How could a small helical protein hold on to a surface that mixed greasy side chains with charged ones? Covering nonpolar atoms is generally favorable, but stripping water from a charge is costly. That was the problem posed by a site of helices and loops on a phosphoribulokinase/uridine kinase domain-containing protein from the Parcubacteria group.

The target sequence was: MKVLESITKWKSDGVRVIGIEGYSGSGKTTLAHSVARQMDGVKVFSVDDFTPAVELEKFVVLEDPVAILDQYVENQGVAELLQQAELASAAAPIIIEGPFLLYEKSLVHMIEKLVYVDADFAVADVRRFGREGLFEPTEESRKFSDYFKKAYAFYLENYRVKEMADLVVGMDSFNKDGQ

We began with this 69-residue minibinder: QSLEEQLEDLDEFWEDLEDNWDDYKENFVEVMGIDEDEYEAVKNEFYSLYDEYEEEYEEEREEIIAAMQ

Here is the predicted structure of the unmutated complex.
Amino acid sequence: MKVLESITKWKSDGVRVIGIEGYSGSGKTTLAHSVARQMDGVKVFSVDDFTPAVELEKFVVLEDPVAILDQYVENQGVAELLQQAELASAAAPIIIEGPFLLYEKSLVHMIEKLVYVDADFAVADVRRFGREGLFEPTEESRKFSDYFKKAYAFYLENYRVKEMADLVVGMDSFNKDGQ
Amino acid sequence: QSLEEQLEDLDEFWEDLEDNWDDYKENFVEVMGIDEDEYEAVKNEFYSLYDEYEEEYEEEREEIIAAMQ
Repeated sequence: MKVLESITKWKSDGVRVIGIEGYSGSGKTTLAHSVARQMDGVKVFSVDDFTPAVELEKFVVLEDPVAILDQYVENQGVAELLQQAELASAAAPIIIEGPFLLYEKSLVHMIEKLVYVDADFAVADVRRFGREGLFEPTEESRKFSDYFKKAYAFYLENYRVKEMADLVVGMDSFNKDGQ
Repeated sequence: QSLEEQLEDLDEFWEDLEDNWDDYKENFVEVMGIDEDEYEAVKNEFYSLYDEYEEEYEEEREEIIAAMQ
């Protein structure tokens, strides 16, 4: 598995903090935990675990992709994540996974190697939809998904996420290797 | 709730999912506005998700049956 080989090499080279970036439902969380399971003592920090529930009414009022992105990232508990990640990385290498890692400068300074999980957004939405509420798409959930996609697409382009990544992987690679 | 009732509830949930899976897929595609270029990939992901649910159902069913013995 190319991802595991790369991360193993980075760890042996002294890398302490590895980022795994991807769209929601891309398989980034599964990848992060699969790698950590095969590498003793590596902890995974998921941005979503520090993110409070989203207030959809606020997002719908914001039509500008930059404003939507700013509000989404501001809603994340990045300060608490950074504190816990800094402490943990002193003891062992860590993985930070979640969307928008390159948007927050404090995370950018901490992350030494970046993996980008490249997935079709519509396919990723099926995975997310299936986990959260089988068979319940509403106009509200569609509008949120549309705004999130616009913000993430803007982020990918303007932060040149693919070019900045040290490794880019496809979604199908994980299903075959993820066990 | 008895183990027999748990088994009946599980089997009813699975039967509903199995019977309606194509409709659930079609509804997702319609509401989310999936275009023709994306349809095949979305369809294949629905197949993968169905297989995951089937495996979970079979595992949970076996556990309930074992507990009844």

Every structure and binding outcome here was computed from models of the complex, and none was measured.

The binder's first helix faced target residues including F129, F135 and P137, while its second lay along the target's stretch from A122 to G130. Each mutant was made from the best design so far, which we'll call the parent, and compared with it.

## Mutant 1: Y24F and L49P

Binder Y24 rested on target F135, and binder L49 on target G130. Compared with the parent, the binder carrying Y24F and L49P showed a large loss of predicted affinity. No reliable bound arrangement emerged. Proline may have disrupted the second helix, though the loss of the tyrosine hydroxyl was not tested separately.

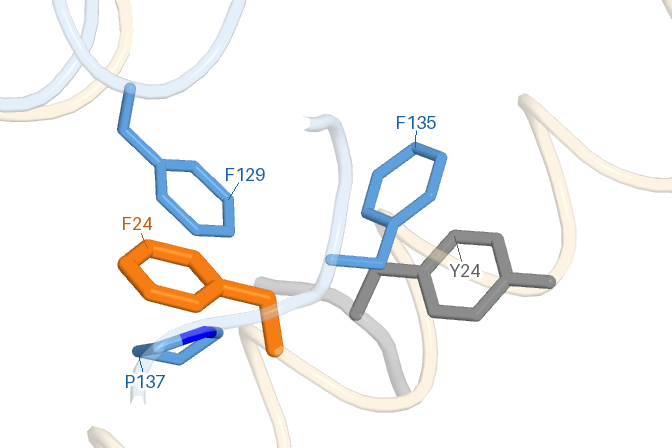
Y24F overlaid on the parent's pose near target F129, F135 and P137, with the old side chain gray, the new one orange and target residues blue. Here and below, any dashes link polar atoms that lie close in one sampled model; some don't hold up in repeat predictions, and the text doesn't count them.

## Mutant 2: F46K

Next came F46K, replacing a binder ring that lay against target V126. This mutant's modelled engagement with the target faded sharply. It had no convincing placement, plausibly because a flexible, charged lysine was a poor substitute for a ring against valine.

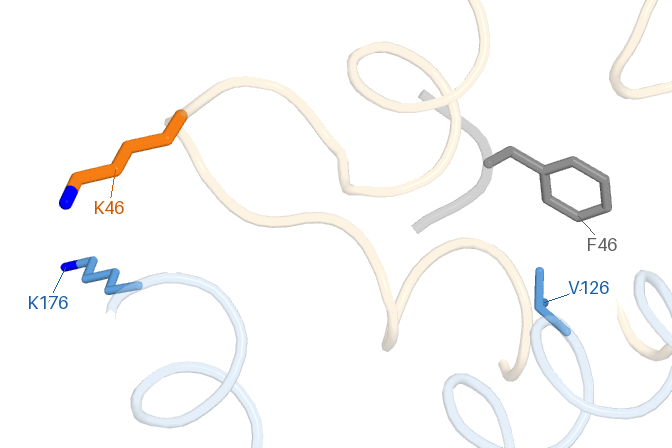
F46K overlaid on the parent's pose, with target V126 and K176.

## Mutant 3: V42Y

Binder V42 nestled against target A122 and V126. Were the binder to take on V42Y, the predicted result would be a severe loss of binding. The complex became uncertain, suggesting that tyrosine needed more room than this spot offered.

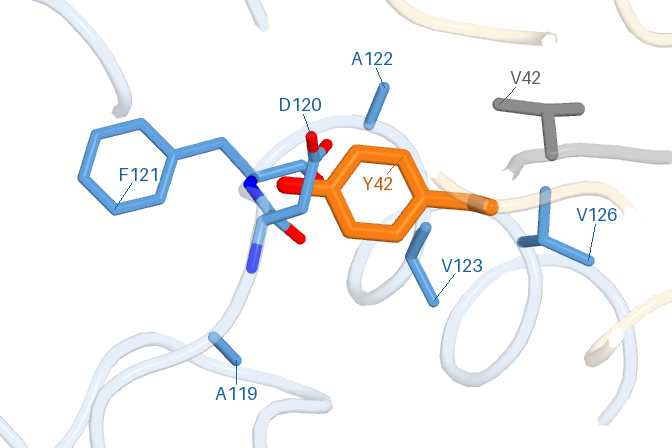
V42Y overlaid on the parent's pose near target A122, V123 and V126.

## Mutant 4: N27W and E45W

Binder N27 grazed target P137, while E45 touched target V123 and V126 and formed a salt bridge with R127. Binding was computed for N27W with E45W, which hurt it badly. No trustworthy complex remained. Either bulky indole might have crowded the interface.

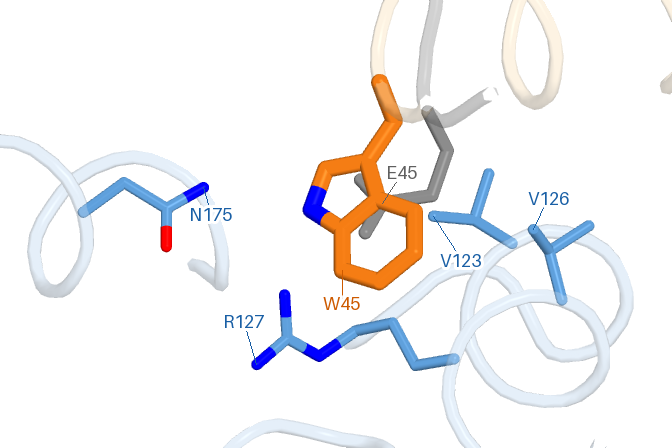
E45W overlaid on the parent's pose near target V123, V126 and R127.

## Mutant 5: E38R and E45R

Binder E38 touched target A122 and sat near the like charge of D120; E45 paired with target R127. Relative to the parent, the binder carrying E38R and E45R lost much of its predicted affinity. Its position was unresolved. Repulsion between the new R45 and target R127 may have outweighed any relief near D120.

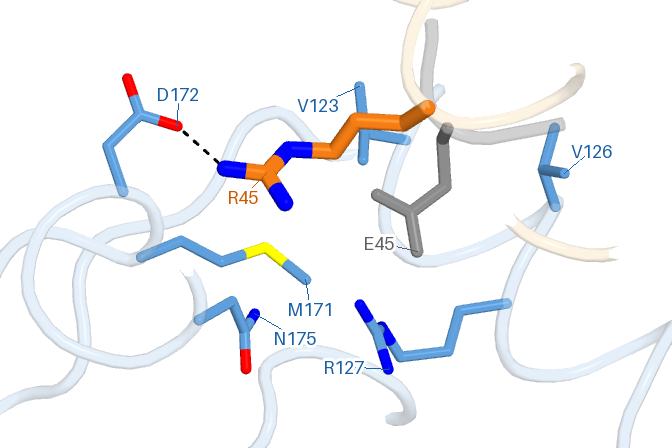
E45R beside target V123, V126 and R127.

## Mutant 6: F28Y and E45A

Binder F28 contacted target D125, V126 and F129, and E45 still bridged to target R127. With F28Y and E45A, modelled engagement intensified, and this mutant became the parent.

Y28 kept V126 and F129, while A45 touched V123 and V126. Binder E52 took over the salt bridge to R127, although binder V42 lost A122. Perhaps alanine suited the valines better than a carboxylate did, but neither substitution could be credited alone.

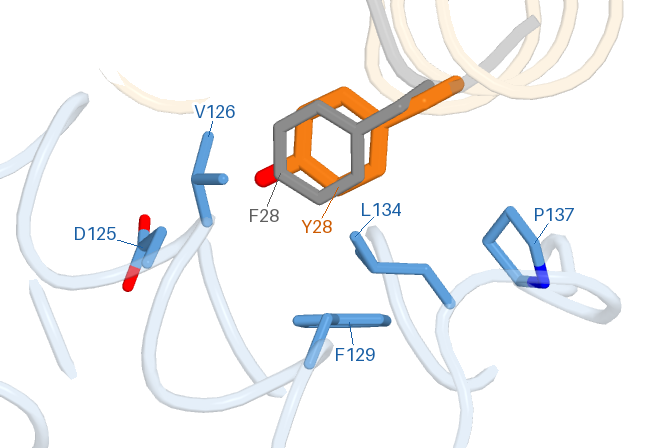
F28Y among target D125, V126, F129, L134 and P137.

## Mutant 7: Y24T and F46L

Two binder rings were in question: Y24, on target F135, and F46, on target V126. Were the binder to adopt Y24T and F46L, the expected result would be far weaker binding. No dependable docking was found. Smaller side chains may have left gaps at either position.

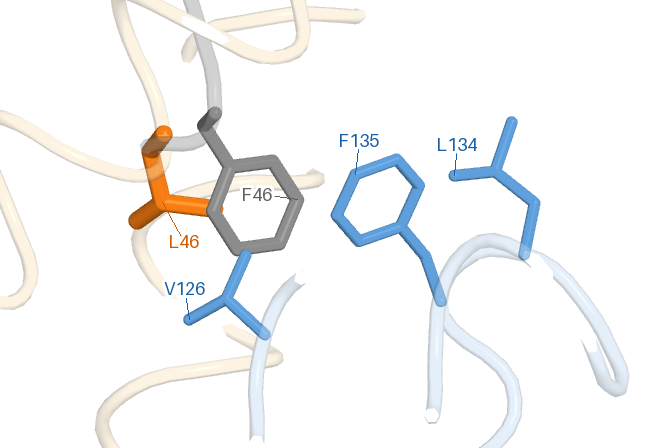
F46L with target V126, L134 and F135.

## Mutant 8: Y53T

Binder Y53 made a hydrogen bond to the backbone of target G130. We evaluated Y53T, which greatly hurt predicted binding. The model could not settle on a complex. Threonine also has a hydroxyl, but probably could not reach as far.

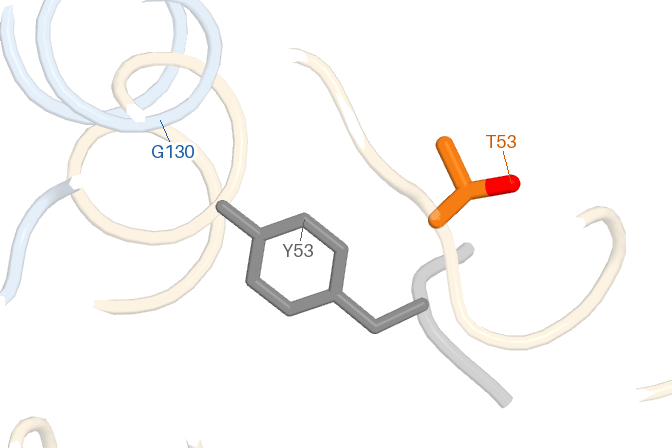
Y53T overlaid on the parent's pose, with target G130.

## Mutant 9: G33D and A45V

Binder G33, in a loop, had no steady target contact, and A45 touched target V123 and V126. Against the parent, the binder carrying G33D and A45V showed essentially unchanged predicted affinity, so the parent stayed. D33 brushed target R142, V45 added R127, and binder M32 reached target S141. Apparently these extra contacts brought little net benefit.

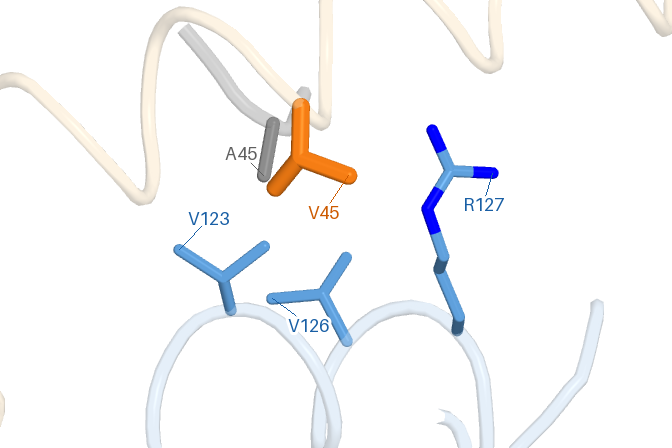
A45V beside target V123, V126 and R127.

## Mutant 10: F13A

Binder F13 had no persistent contact with the target. The F13A mutant's modelled engagement remained about steady, and we kept the parent. Alanine made no lasting contact either, so the ring seemed dispensable in this background.

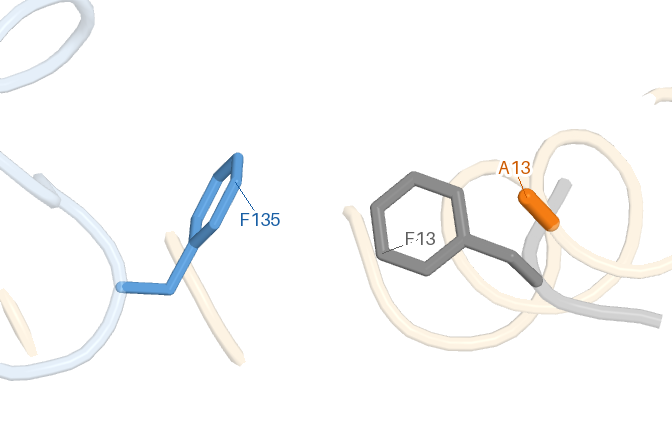
F13A with target F135.

## Mutant 11: L17K

Binder L17 had touched target F135 in the starting design, but no longer did so steadily. Were the binder to take on L17K, the predicted result would be improved binding, and we carried it forward.

K17 lay against F135, and binder V42 regained target A122. Lysine's long hydrocarbon stem could plausibly cover the ring while leaving its charge in water.

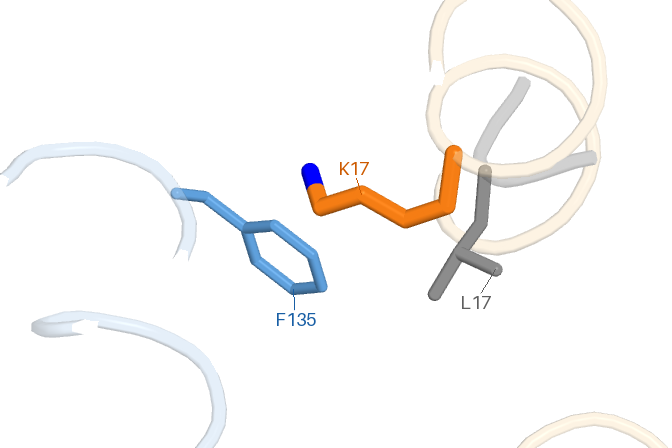
L17K beside target F135.

## Mutant 12: N27S and L49W

Binder N27 skimmed target F135 and P137, and L49 only lightly met target V126, R127 and L134. Binding was computed for N27S with L49W, which hurt it severely. With no credible complex, we had no contacts to explain the loss or assign it to either substitution.

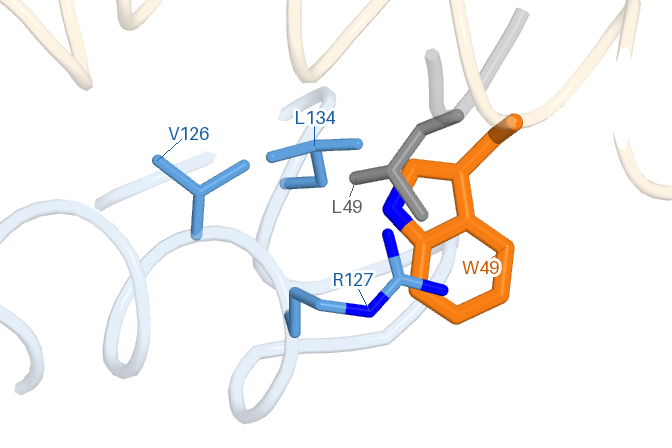
L49W overlaid on the parent's pose near target V126, R127 and L134.

## Mutant 13: K25F and L49W

Binder K25 had no steady target contact, and L49 still just grazed target V126, R127 and L134. Compared with the parent, the binder carrying K25F and L49W showed a large gain in predicted affinity, and became the new parent.

W49 spread across target F129, G130, L134 and F135. Binder F13 now met F135 and Y24 met E136, while F25 stayed off the target. The indole seemed to fill a nonpolar patch, yet the same tryptophan had fared badly alongside N27S. Its value apparently depended on context, perhaps on keeping N27 or on F25 adjusting the binder's fold.

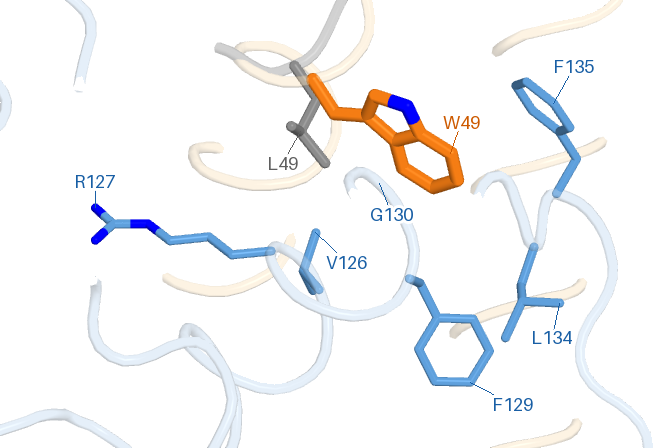
L49W among target V126, R127, F129, G130, L134 and F135.

## Mutant 14: A45L

Binder A45 now touched only target V126. With A45L, modelled engagement faded steeply.

Leucine added target V123 and R127, and binder V42 and F46 gained contacts. However, binder F13, V31 and M32 lost target F135, T138 and S141, respectively, and binder E38 approached the like charge of target D120. The larger side chain probably shifted the binder, trading local contact for a poorer overall fit.

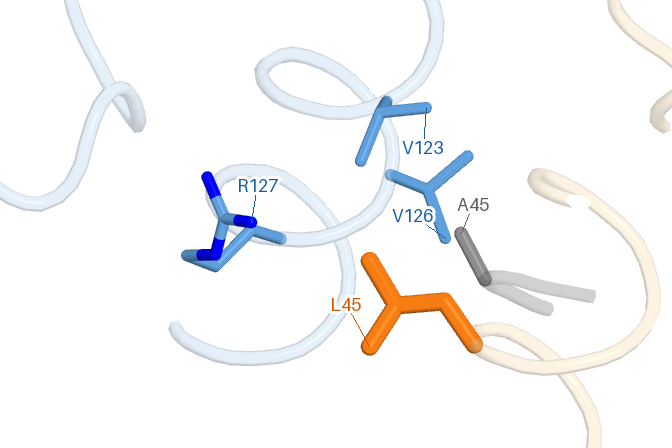
A45L against target V123, V126 and R127.

## Mutant 15: F13L and Y53W

Binder F13 and Y53 both now leaned on target F135. Were the binder to acquire F13L and Y53W, the expected result would be a major loss of binding.

L13 left the target, while W53 kept F135 and added R131. Other contacts rearranged: binder Y28 and F46 gained target L134, but F46 lost V126, W49 lost F129 and Y24 lost E136. Either substitution could have unsettled the packing around F135.

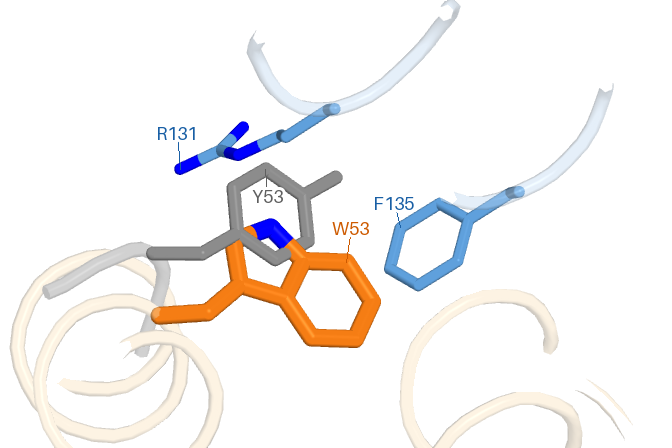
Y53W beside target R131 and F135.

## Mutant 16: K17W and A45L

Binder K17 contacted target F135, and A45 contacted target V126. We evaluated K17W with A45L, which strongly hurt predicted binding. No clear bound arrangement survived. Since A45L had been damaging alone, this told us little about tryptophan at position 17.

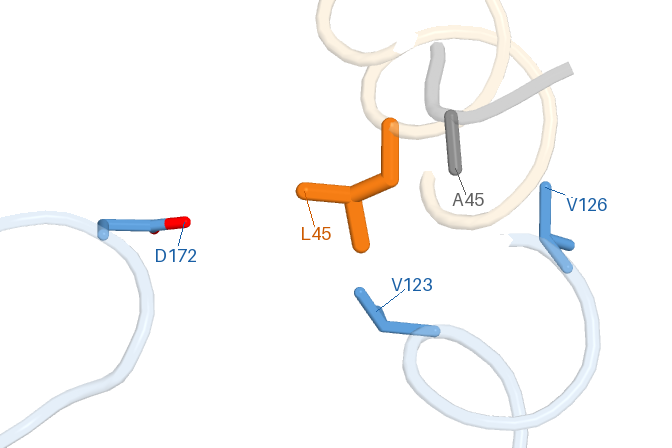
A45L near target V123, V126 and D172.

## What the target wanted

The best design was mutant 13, carrying L17K, K25F, F28Y, E45A and L49W. Its interface was confidently modelled, and its predicted binding far exceeded that of the starting design.

Its sequence was: QSLEEQLEDLDEFWEDKEDNWDDYFENYVEVMGIDEDEYEAVKNAFYSWYDEYEEEYEEEREEIIAAMQ

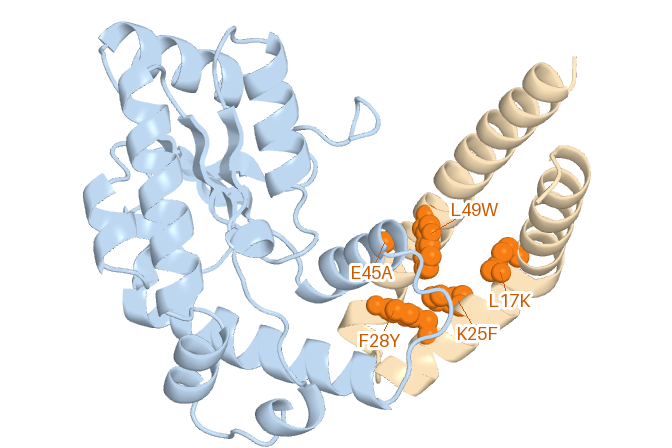
The final complex, with the target pale blue, the binder pale orange and side chains that differ from the start as orange spheres.

The predictions favored surrounding target F135 with binder aromatics at 13, 21, 24, 49 and 53, plus lysine at 17. Binder W49, introduced with F25 and with N27 retained, also covered target F129, G130 and L134, while binder Y28, V31 and M32 gathered around target P137.

Along the target's A122 and V126, the models preferred a close nonpolar fit: valine at binder position 42, a small residue such as alanine at 45, and phenylalanine at 46. They argued against tyrosine at 42, leucine at 45, lysine at 46 and threonine at 53. They also cautioned, less directly, against proline in the second helix and positive charge facing target R127.